Tuning a minibinder against an Enterococcus DUF6932 protein

The target, a DUF6932 family protein from Enterococcus: MVLNQEFEKRAIAFDANGNYIPGIHQVTMQEFEELFIKNMPQSSTRKRNLDGLRNFFDSDIMNHCQQAITKIWIDGSFCTNKENPNDIDGVIFLDPHPSKLEITNNFLSRFNEWHFLAHEKFYSDLYPIYDVGVITPNIDDYLSIMPREDVHGLIQQFDHDMKYWMGQFSFDRNRNPKGIFEIITDGGVLS

The starting binder, 65 residues long: MSDSSRRQLKLIAALLKRLVAVEKKKDSDSDSDSDIDKKIKTLKFFIQFFIYQMLIHELFEDKKR

Predicted structure:
Amino acid sequence: MVLNQEFEKRAIAFDANGNYIPGIHQVTMQEFEELFIKNMPQSSTRKRNLDGLRNFFDSDIMNHCQQAITKIWIDGSFCTNKENPNDIDGVIFLDPHPSKLEITNNFLSRFNEWHFLAHEKFYSDLYPIYDVGVITPNIDDYLSIMPREDVHGLIQQFDHDMKYWMGQFSFDRNRNPKGIFEIITDGGVLS
Amino acid sequence: MSDSSRRQLKLIAALLKRLVAVEKKKDSDSDSDSDIDKKIKTLKFFIQFFIYQMLIHELFEDKKR
Repeated sequence: MVLNQEFEKRAIAFDANGNYIPGIHQVTMQEFEELFIKNMPQSSTRKRNLDGLRNFFDSDIMNHCQQAITKIWIDGSFCTNKENPNDIDGVIFLDPHPSKLEITNNFLSRFNEWHFLAHEKFYSDLYPIYDVGVITPNIDDYLSIMPREDVHGLIQQFDHDMKYWMGQFSFDRNRNPKGIFEIITDGGVLS
Repeated sequence: MSDSSRRQLKLIAALLKRLVAVEKKKDSDSDSDSDIDKKIKTLKFFIQFFIYQMLIHELFEDKKR
């Protein structure tokens, strides 16, 4: 659910539990910084965490898969009014187009390495899924490789993976609703 | 076993059956060019992805806060 901009501009965009308004909020990096860094100048961790995320995306590991990243979701206590969240929680959406599968599979094969690094050195707790949104606009590229029933299976599973993280990110530990932030990348770059 | 894991295993099984069928056609060899090799490679990459996703979900559930 996307809430209108009036809710996002109000001084109390956070609810009584400290959560942002429910829904998937598409933002630029500048808008995200305004909400969670500039509007929270007393925080001692938030700049560190977001700088960490940016530096991870500029790292050698991420540069190798950069053009295969389509968007990210950000959630966790960073996207609440908590003064000093310890890290950033997020999901990286990878391009499942056949032309990108060697790159994305190589990135996934190194998951234990980069997942640990991202958290320990860059304050970012990140998980990867494939972006189901790539399949339908490129359906003929999949049908040249496999029959329609197999393509349908991919769509169903990638959609399920996205809904899994939507469910994990849409509620806090007490099952109160909260918002998710989505940042669309351009060529894999967080701007 | 969760419904999510069962669904992933069914998809993996379907892709493996497809892979075997494509590999058998490679042995008949009238069209064993890069297109058949691309199909085999693509099927293997998706099978590998779903195996990774099962492991990643297990890690996340173990770390859940």

The target's site combines hydrophobic helical residues such as L101, L108, F111, L154, F158, Y164 and W165 with a strand running from D125 to Y130 and a loop at M146 and P147. The binder meets it with two helices, mainly the second. Residues numbered up to 65 below are the binder's, and higher numbers are the target's.

All structures and outcomes here are computed, and none has been measured. Each step mutates the template, meaning the best design so far, and is compared with it.

Q: The binder's L59, in the second helix, rests against the target's F111. If we swap in L59R, does the predicted hold change?

A: Yes, it loosens, and the template stays. The variant has no reliable pose, so its contacts are unknown. A charged arginine probably makes a poorer cover for the F111 ring than leucine does.

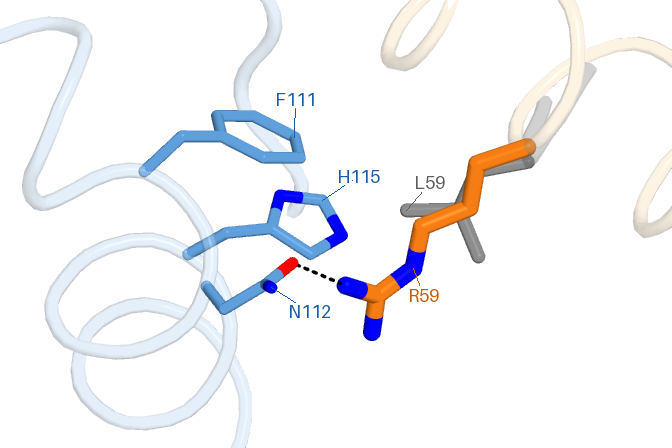
L59R beside the target's F111, N112 and H115, with the old side chain gray, the new one orange and target residues blue. Throughout, dashed lines are the polar contacts of just the one model drawn; a bond that most other predictions lack is treated as absent in the text.

Q: R18, in the first helix, touches P147 and forms a salt bridge with D150. F60, in the second, lies against Y127, Y164, W165 and Q168. Does R18V+F60E harm predicted binding or help it?

A: It harms it badly, and neither mutation is kept. No trustworthy pose emerges. Putting a carboxylate among aromatic rings is plausibly costly, but valine also gives up the salt bridge, and we cannot separate the effects.

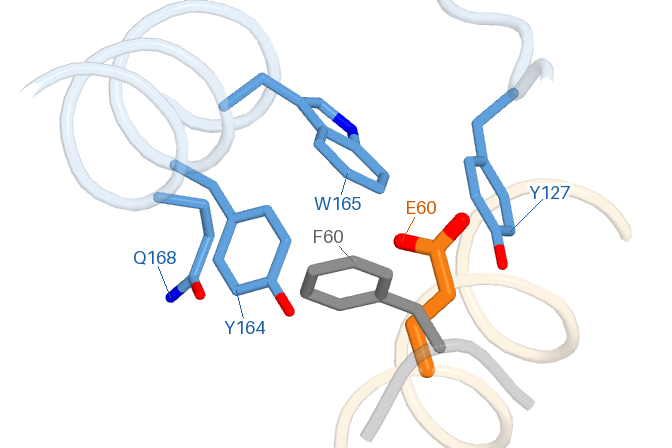
F60E, laid onto the template's pose, with the target's Y127, Y164, W165 and Q168.

Q: Midway along the second helix, F49 contacts L108, I129, Y130 and F158, while Y52 contacts L108 and S109. How should F49Y+Y52F rank against the template in predicted binding?

A: Above it, and both mutations carry forward. Y49 stays against I129, Y130 and F158 and gains hydrogen bonds to D161 and the Y130 backbone. F52 touches L108, F111 and P128. Elsewhere, hydrogen bonds from R7 to H160 and from F45 to N105 (a backbone bond) disappear. The pair seems to place a hydroxyl where it has partners and remove one from greasier surroundings, though neither change is tested alone.

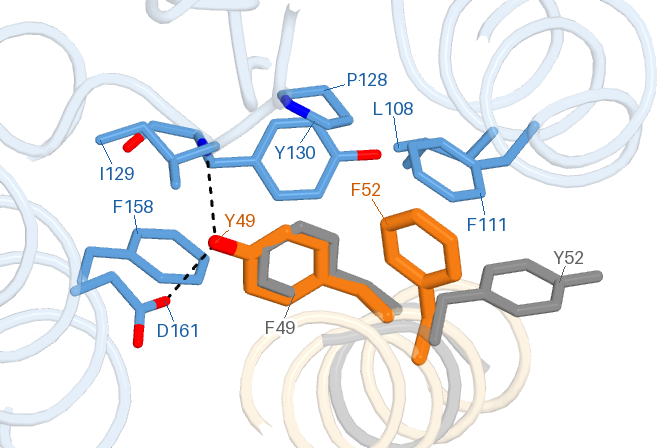
F49Y+Y52F among the target's L108, F111, P128, I129, Y130, F158 and D161.

Q: In the same helix, F50 sits against L154, Q157 and F158, and E61 hydrogen-bonds to Y164. What's the verdict on F50P+E61Q?

A: Strongly unfavourable, with much weaker predicted binding, so we discard it. The model cannot place this variant with confidence. Proline is the likelier cause, since it removes the aromatic ring and lacks the backbone NH that a helix relies on, but E61Q may contribute.

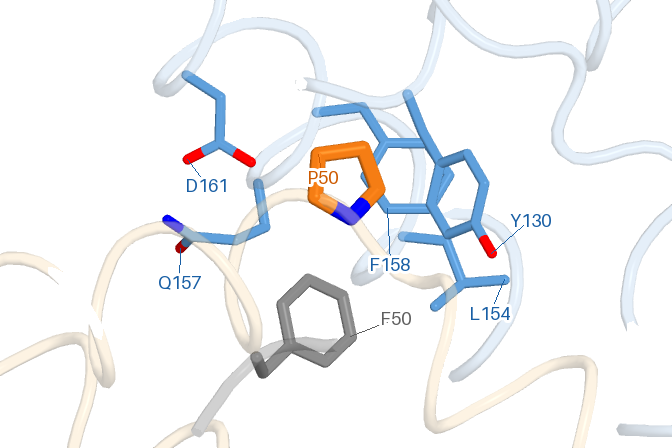
F50P, laid onto the template's pose, with the target's Y130, L154, Q157, F158 and D161.

Q: Also in the second helix, F46 nestles among L101, Y130, Y142, M146, L154 and F158, and H57 leans on Y164. Is F46Q+H57E expected to make the binder stickier?

A: No, far less sticky, and the template stands. There is no dependable pose to inspect. Glutamine's polar amide probably suits that hydrophobic pocket poorly, although the new charge beside Y164 could share the blame.

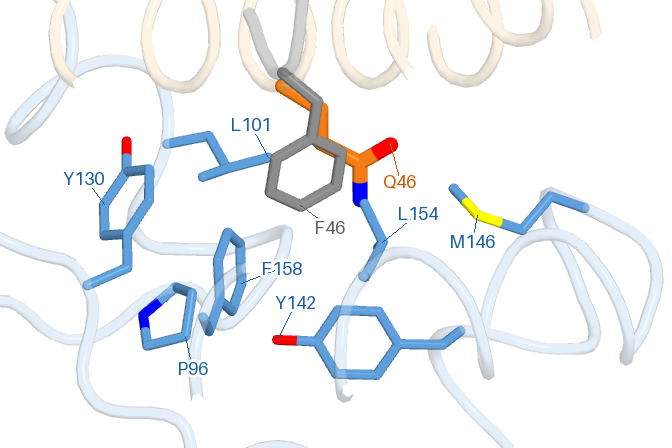
F46Q, laid onto the template's pose, with the target's L101, Y130, Y142, M146, L154 and F158.

Q: K38, early in the second helix, has no lasting contact with the target, while F60 touches Y127, Y164, W165 and Q168. With K38F+F60L swapped in, does the modelled hold change?

A: Yes, it tightens, and this becomes the template. F38 settles against P98 and I145, while L60 keeps Y127, Y164 and W165 but lets go of Q168. The F45 backbone bond to N105 returns, and hydrogen bonds from E61 to Y164 and K64 to Q168 are lost. Extra hydrophobic coverage at position 38 is an appealing explanation, but the gain belongs to the pair.

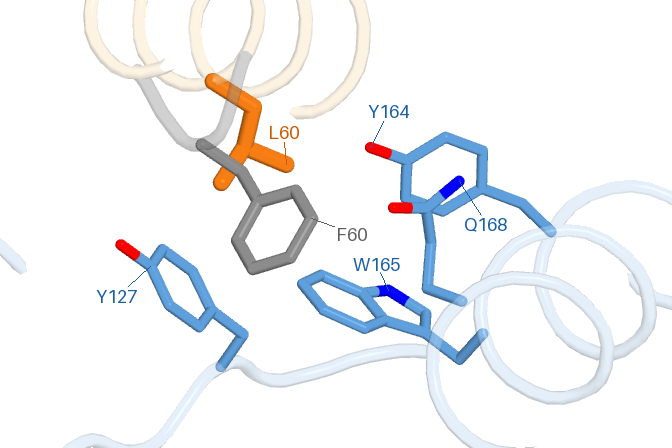
F60L with the target's Y127, Y164, W165 and Q168.

Q: L11, in the first helix, touches G153 and L154. Y49 contacts L108, I129, Y130 and F158 and hydrogen-bonds to D161 and the Y130 backbone. Is predicted binding damaged or improved by L11R+Y49L?

A: It suffers severely, and the pair is dropped. The pose is uncertain. Leucine cannot supply tyrosine's ring or hydroxyl, and arginine brings bulk and charge to a close nonpolar contact, so either could be responsible.

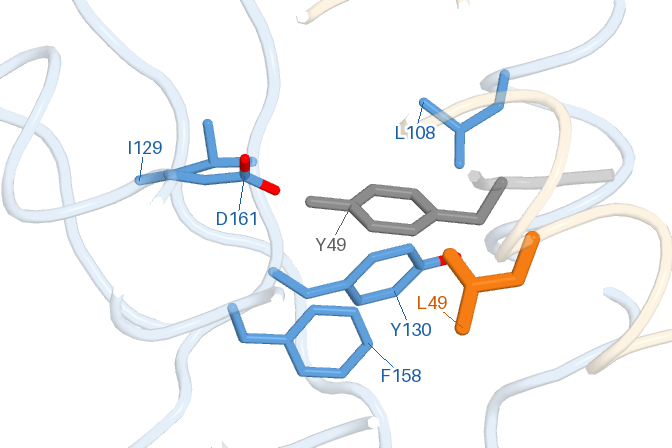
Y49L with the target's L108, I129, Y130, F158 and D161.

Q: S4, near the start of the first helix, touches and hydrogen-bonds to H160. L60 lies against Y127, Y164 and W165. Where does S4V+L60W rank in predicted binding?

A: Below the template, which we keep. V4 still touches H160 but loses the hydrogen bond. W60 retains the aromatic neighbours and adds packing and a hydrogen bond with Q168. The bonds from E61 to Y164 and K64 to Q168 return, while the F45 backbone bond to N105 goes. These contacts do not clearly explain the decline, a reminder that a busier interface need not be a better one.

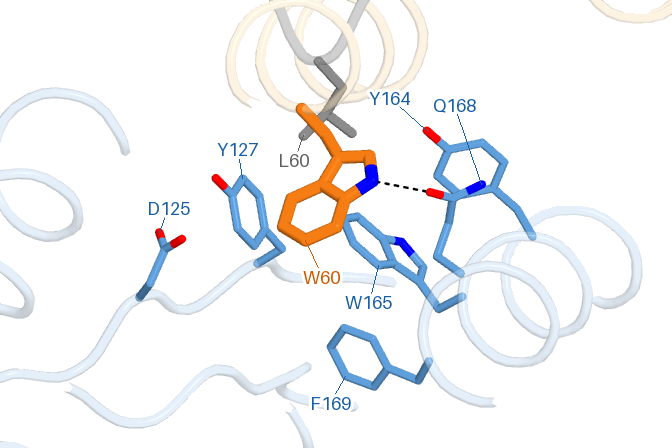
L60W with the target's D125, Y127, Y164, W165, Q168 and F169.

Q: L11 still meets G153 and L154, and Y49 still has its hydrophobic neighbours and its bonds to Y130 and D161. What's the verdict on L11S+Y49I?

A: Very unfavourable, with predicted binding falling sharply, so the template remains. No convincing pose is found. Serine offers little nonpolar surface, and branched isoleucine cannot reproduce tyrosine's reach or hydrogen bonds. Both probably cost something, in unknown shares.

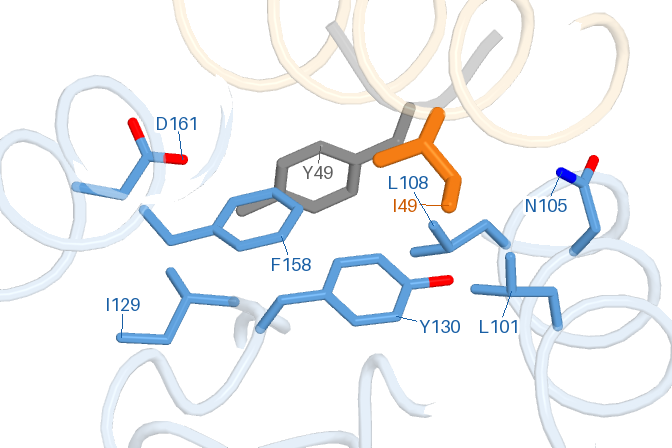
Y49I with the target's L101, N105, L108, I129, Y130, F158 and D161.

Q: R18 touches P147 and pairs with D150, while Y49 sits among L108, I129, Y130 and F158, bonded to Y130 and D161. Does R18W+Y49K make the binder stickier in the model?

A: No, much less sticky, and it is set aside. Its placement is unresolved. Lysine might in principle pair with D161, but would bring a charge into largely hydrophobic surroundings. Every replacement of Y49 so far fares very poorly, which suggests the tyrosine matters, yet each comes with another mutation.

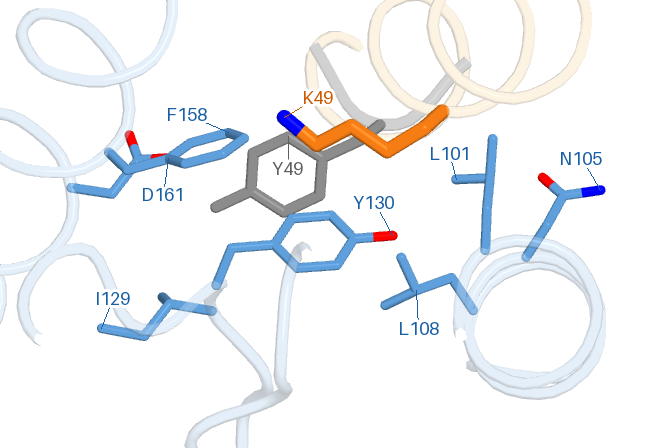
Y49K with the target's L101, N105, L108, I129, Y130, F158 and D161.

Q: In the first helix, A14 only grazes D150, while R18 makes its salt bridge there and touches P147. If we swap in A14G+R18M, is the hold predicted to differ?

A: Yes, it weakens, and we keep the template. G14 makes no consistent contact, and M18 lies against M146, P147 and D150 without a salt bridge. The missing charge may matter, or glycine's flexibility may destabilise the helix.

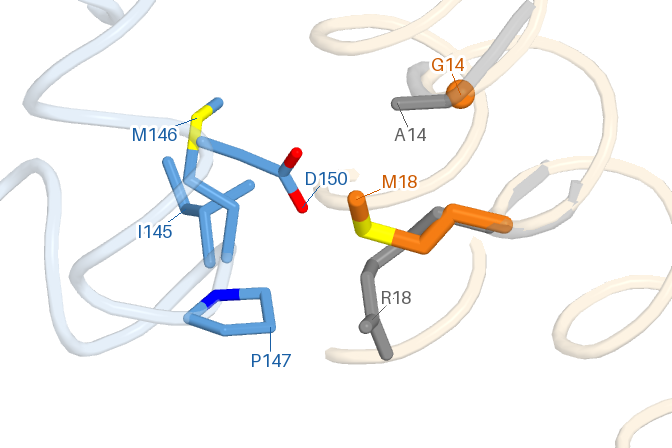
A14G+R18M with the target's I145, M146, P147 and D150.

Q: F45, in the second helix, lies against L101, E102 and N105, with a backbone hydrogen bond to N105. Does F45H hurt predicted binding or help it?

A: It hurts, and F45 stays. H45 still touches L101 and N105 and hydrogen-bonds to N105, but loses E102. Elsewhere, K39 gains a bond to the S144 backbone and S4 stops packing against H160. The smaller, more polar ring probably covers this surface less well.

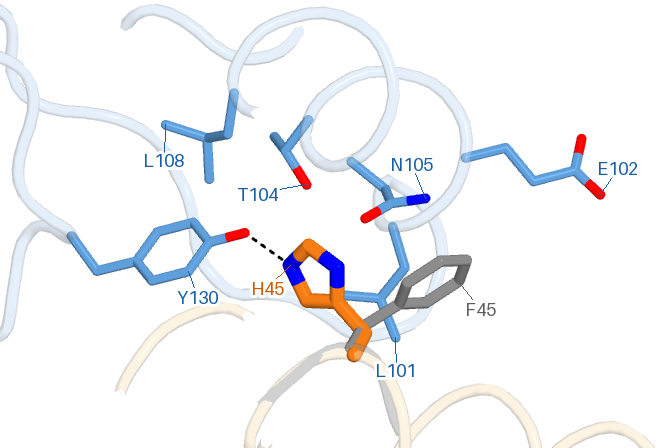
F45H with the target's L101, E102, T104, N105, L108 and Y130.

Q: A13, in the first helix, makes no regular contact with the target. How should A13K rank in predicted binding?

A: About level with the template, so it is not adopted. K13 finds no regular partner either. The position probably faces solvent, where lysine is easily accommodated.

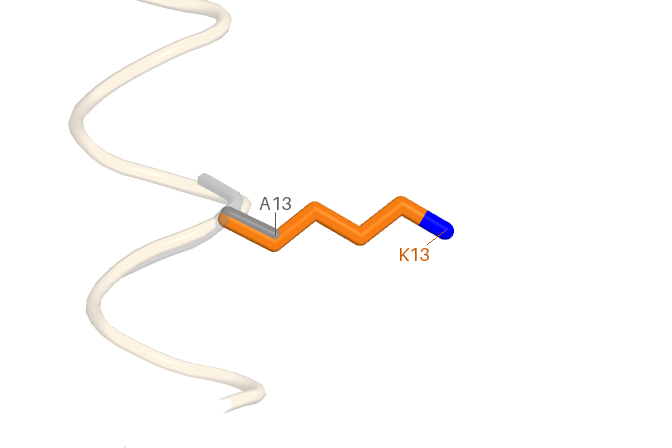
A13K, with no target residue near enough to be drawn.

Q: F46 occupies the pocket formed by L101, Y142, M146, L154 and F158. What's the verdict on F46L?

A: Favourable: predicted binding improves, and L46 joins the template. Leucine touches only L101 and L154. Elsewhere, F38 gains contact with S99 and R18 loses its salt bridge to D150, so that bridge appears dispensable here. The contacts alone do not explain the gain. Perhaps a smaller side chain lets the helix seat more comfortably while staying hydrophobic, as the earlier glutamine does not.

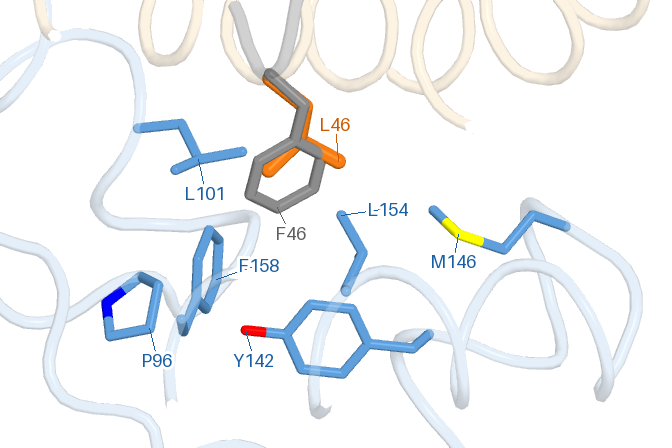
F46L with the target's P96, L101, Y142, M146, L154 and F158.

Q: F45 still covers L101, E102 and N105 and keeps its backbone bond to N105. Is F45D predicted to make the binder stickier?

A: No, far less sticky, and it is rejected. D45 retains L101, N105 and the backbone bond, but loses E102. Aspartate offers little hydrophobic surface and may be repelled by E102. Together with the histidine result, this suggests that the position prefers a large nonpolar side chain.

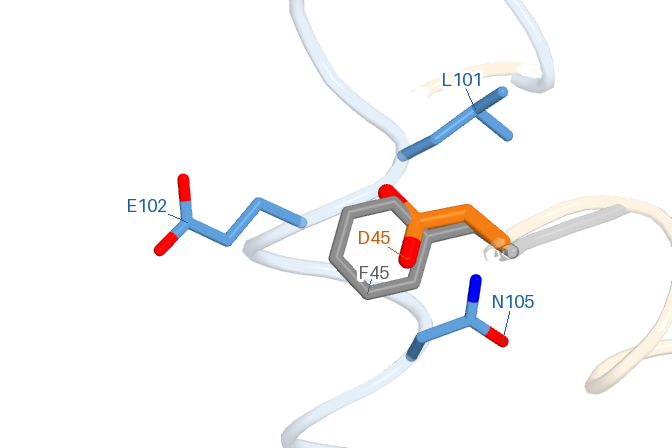
F45D with the target's L101, E102 and N105.

The best design overall carries K38F+F46L+F49Y+Y52F+F60L. It is predicted to bind far better than the start, with a confidently modelled interface.

Its sequence: MSDSSRRQLKLIAALLKRLVAVEKKKDSDSDSDSDIDFKIKTLKFLIQYFIFQMLIHELLEDKKR

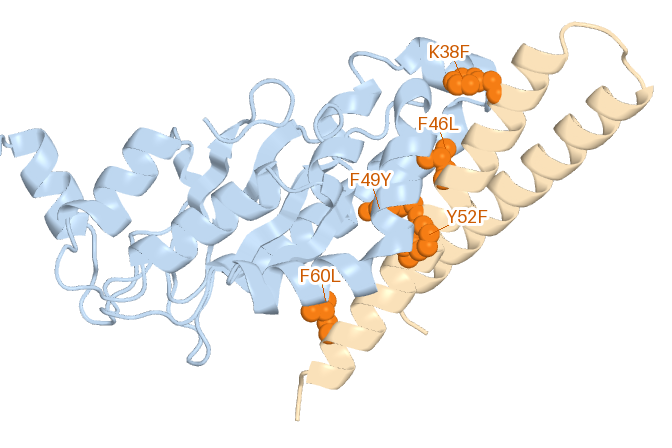
The whole final complex, with the target pale blue, the binder pale orange and side chains that differ from the start as orange spheres.

What does this target want from a binder? The predictions favour a long helix with a hydrophobic face. Single mutations support phenylalanine at 45 against L101 and N105, leucine over phenylalanine at 46 between L101 and L154, and leucine over arginine at 59 against F111. Paired mutations point, less certainly, to phenylalanine at 38 by P98 and I145, tyrosine at 49 bonding to D161 and the Y130 backbone, phenylalanine at 50 by F158 and at 52 by L108, and leucine at 60 among Y127, Y164 and W165. In the first helix, they suggest keeping L11 against G153 and L154.

Other modelled contacts go untested, including I56 on F111, Y127 and P128, Q53 bonding to the P128 backbone, and K63 pairing with D125. The predictions argue against charged or strongly polar side chains at the hydrophobic positions, and, more tentatively, against proline or glycine within the helices. They also give no reason to assume that a bigger side chain or more contacts will mean a better fit.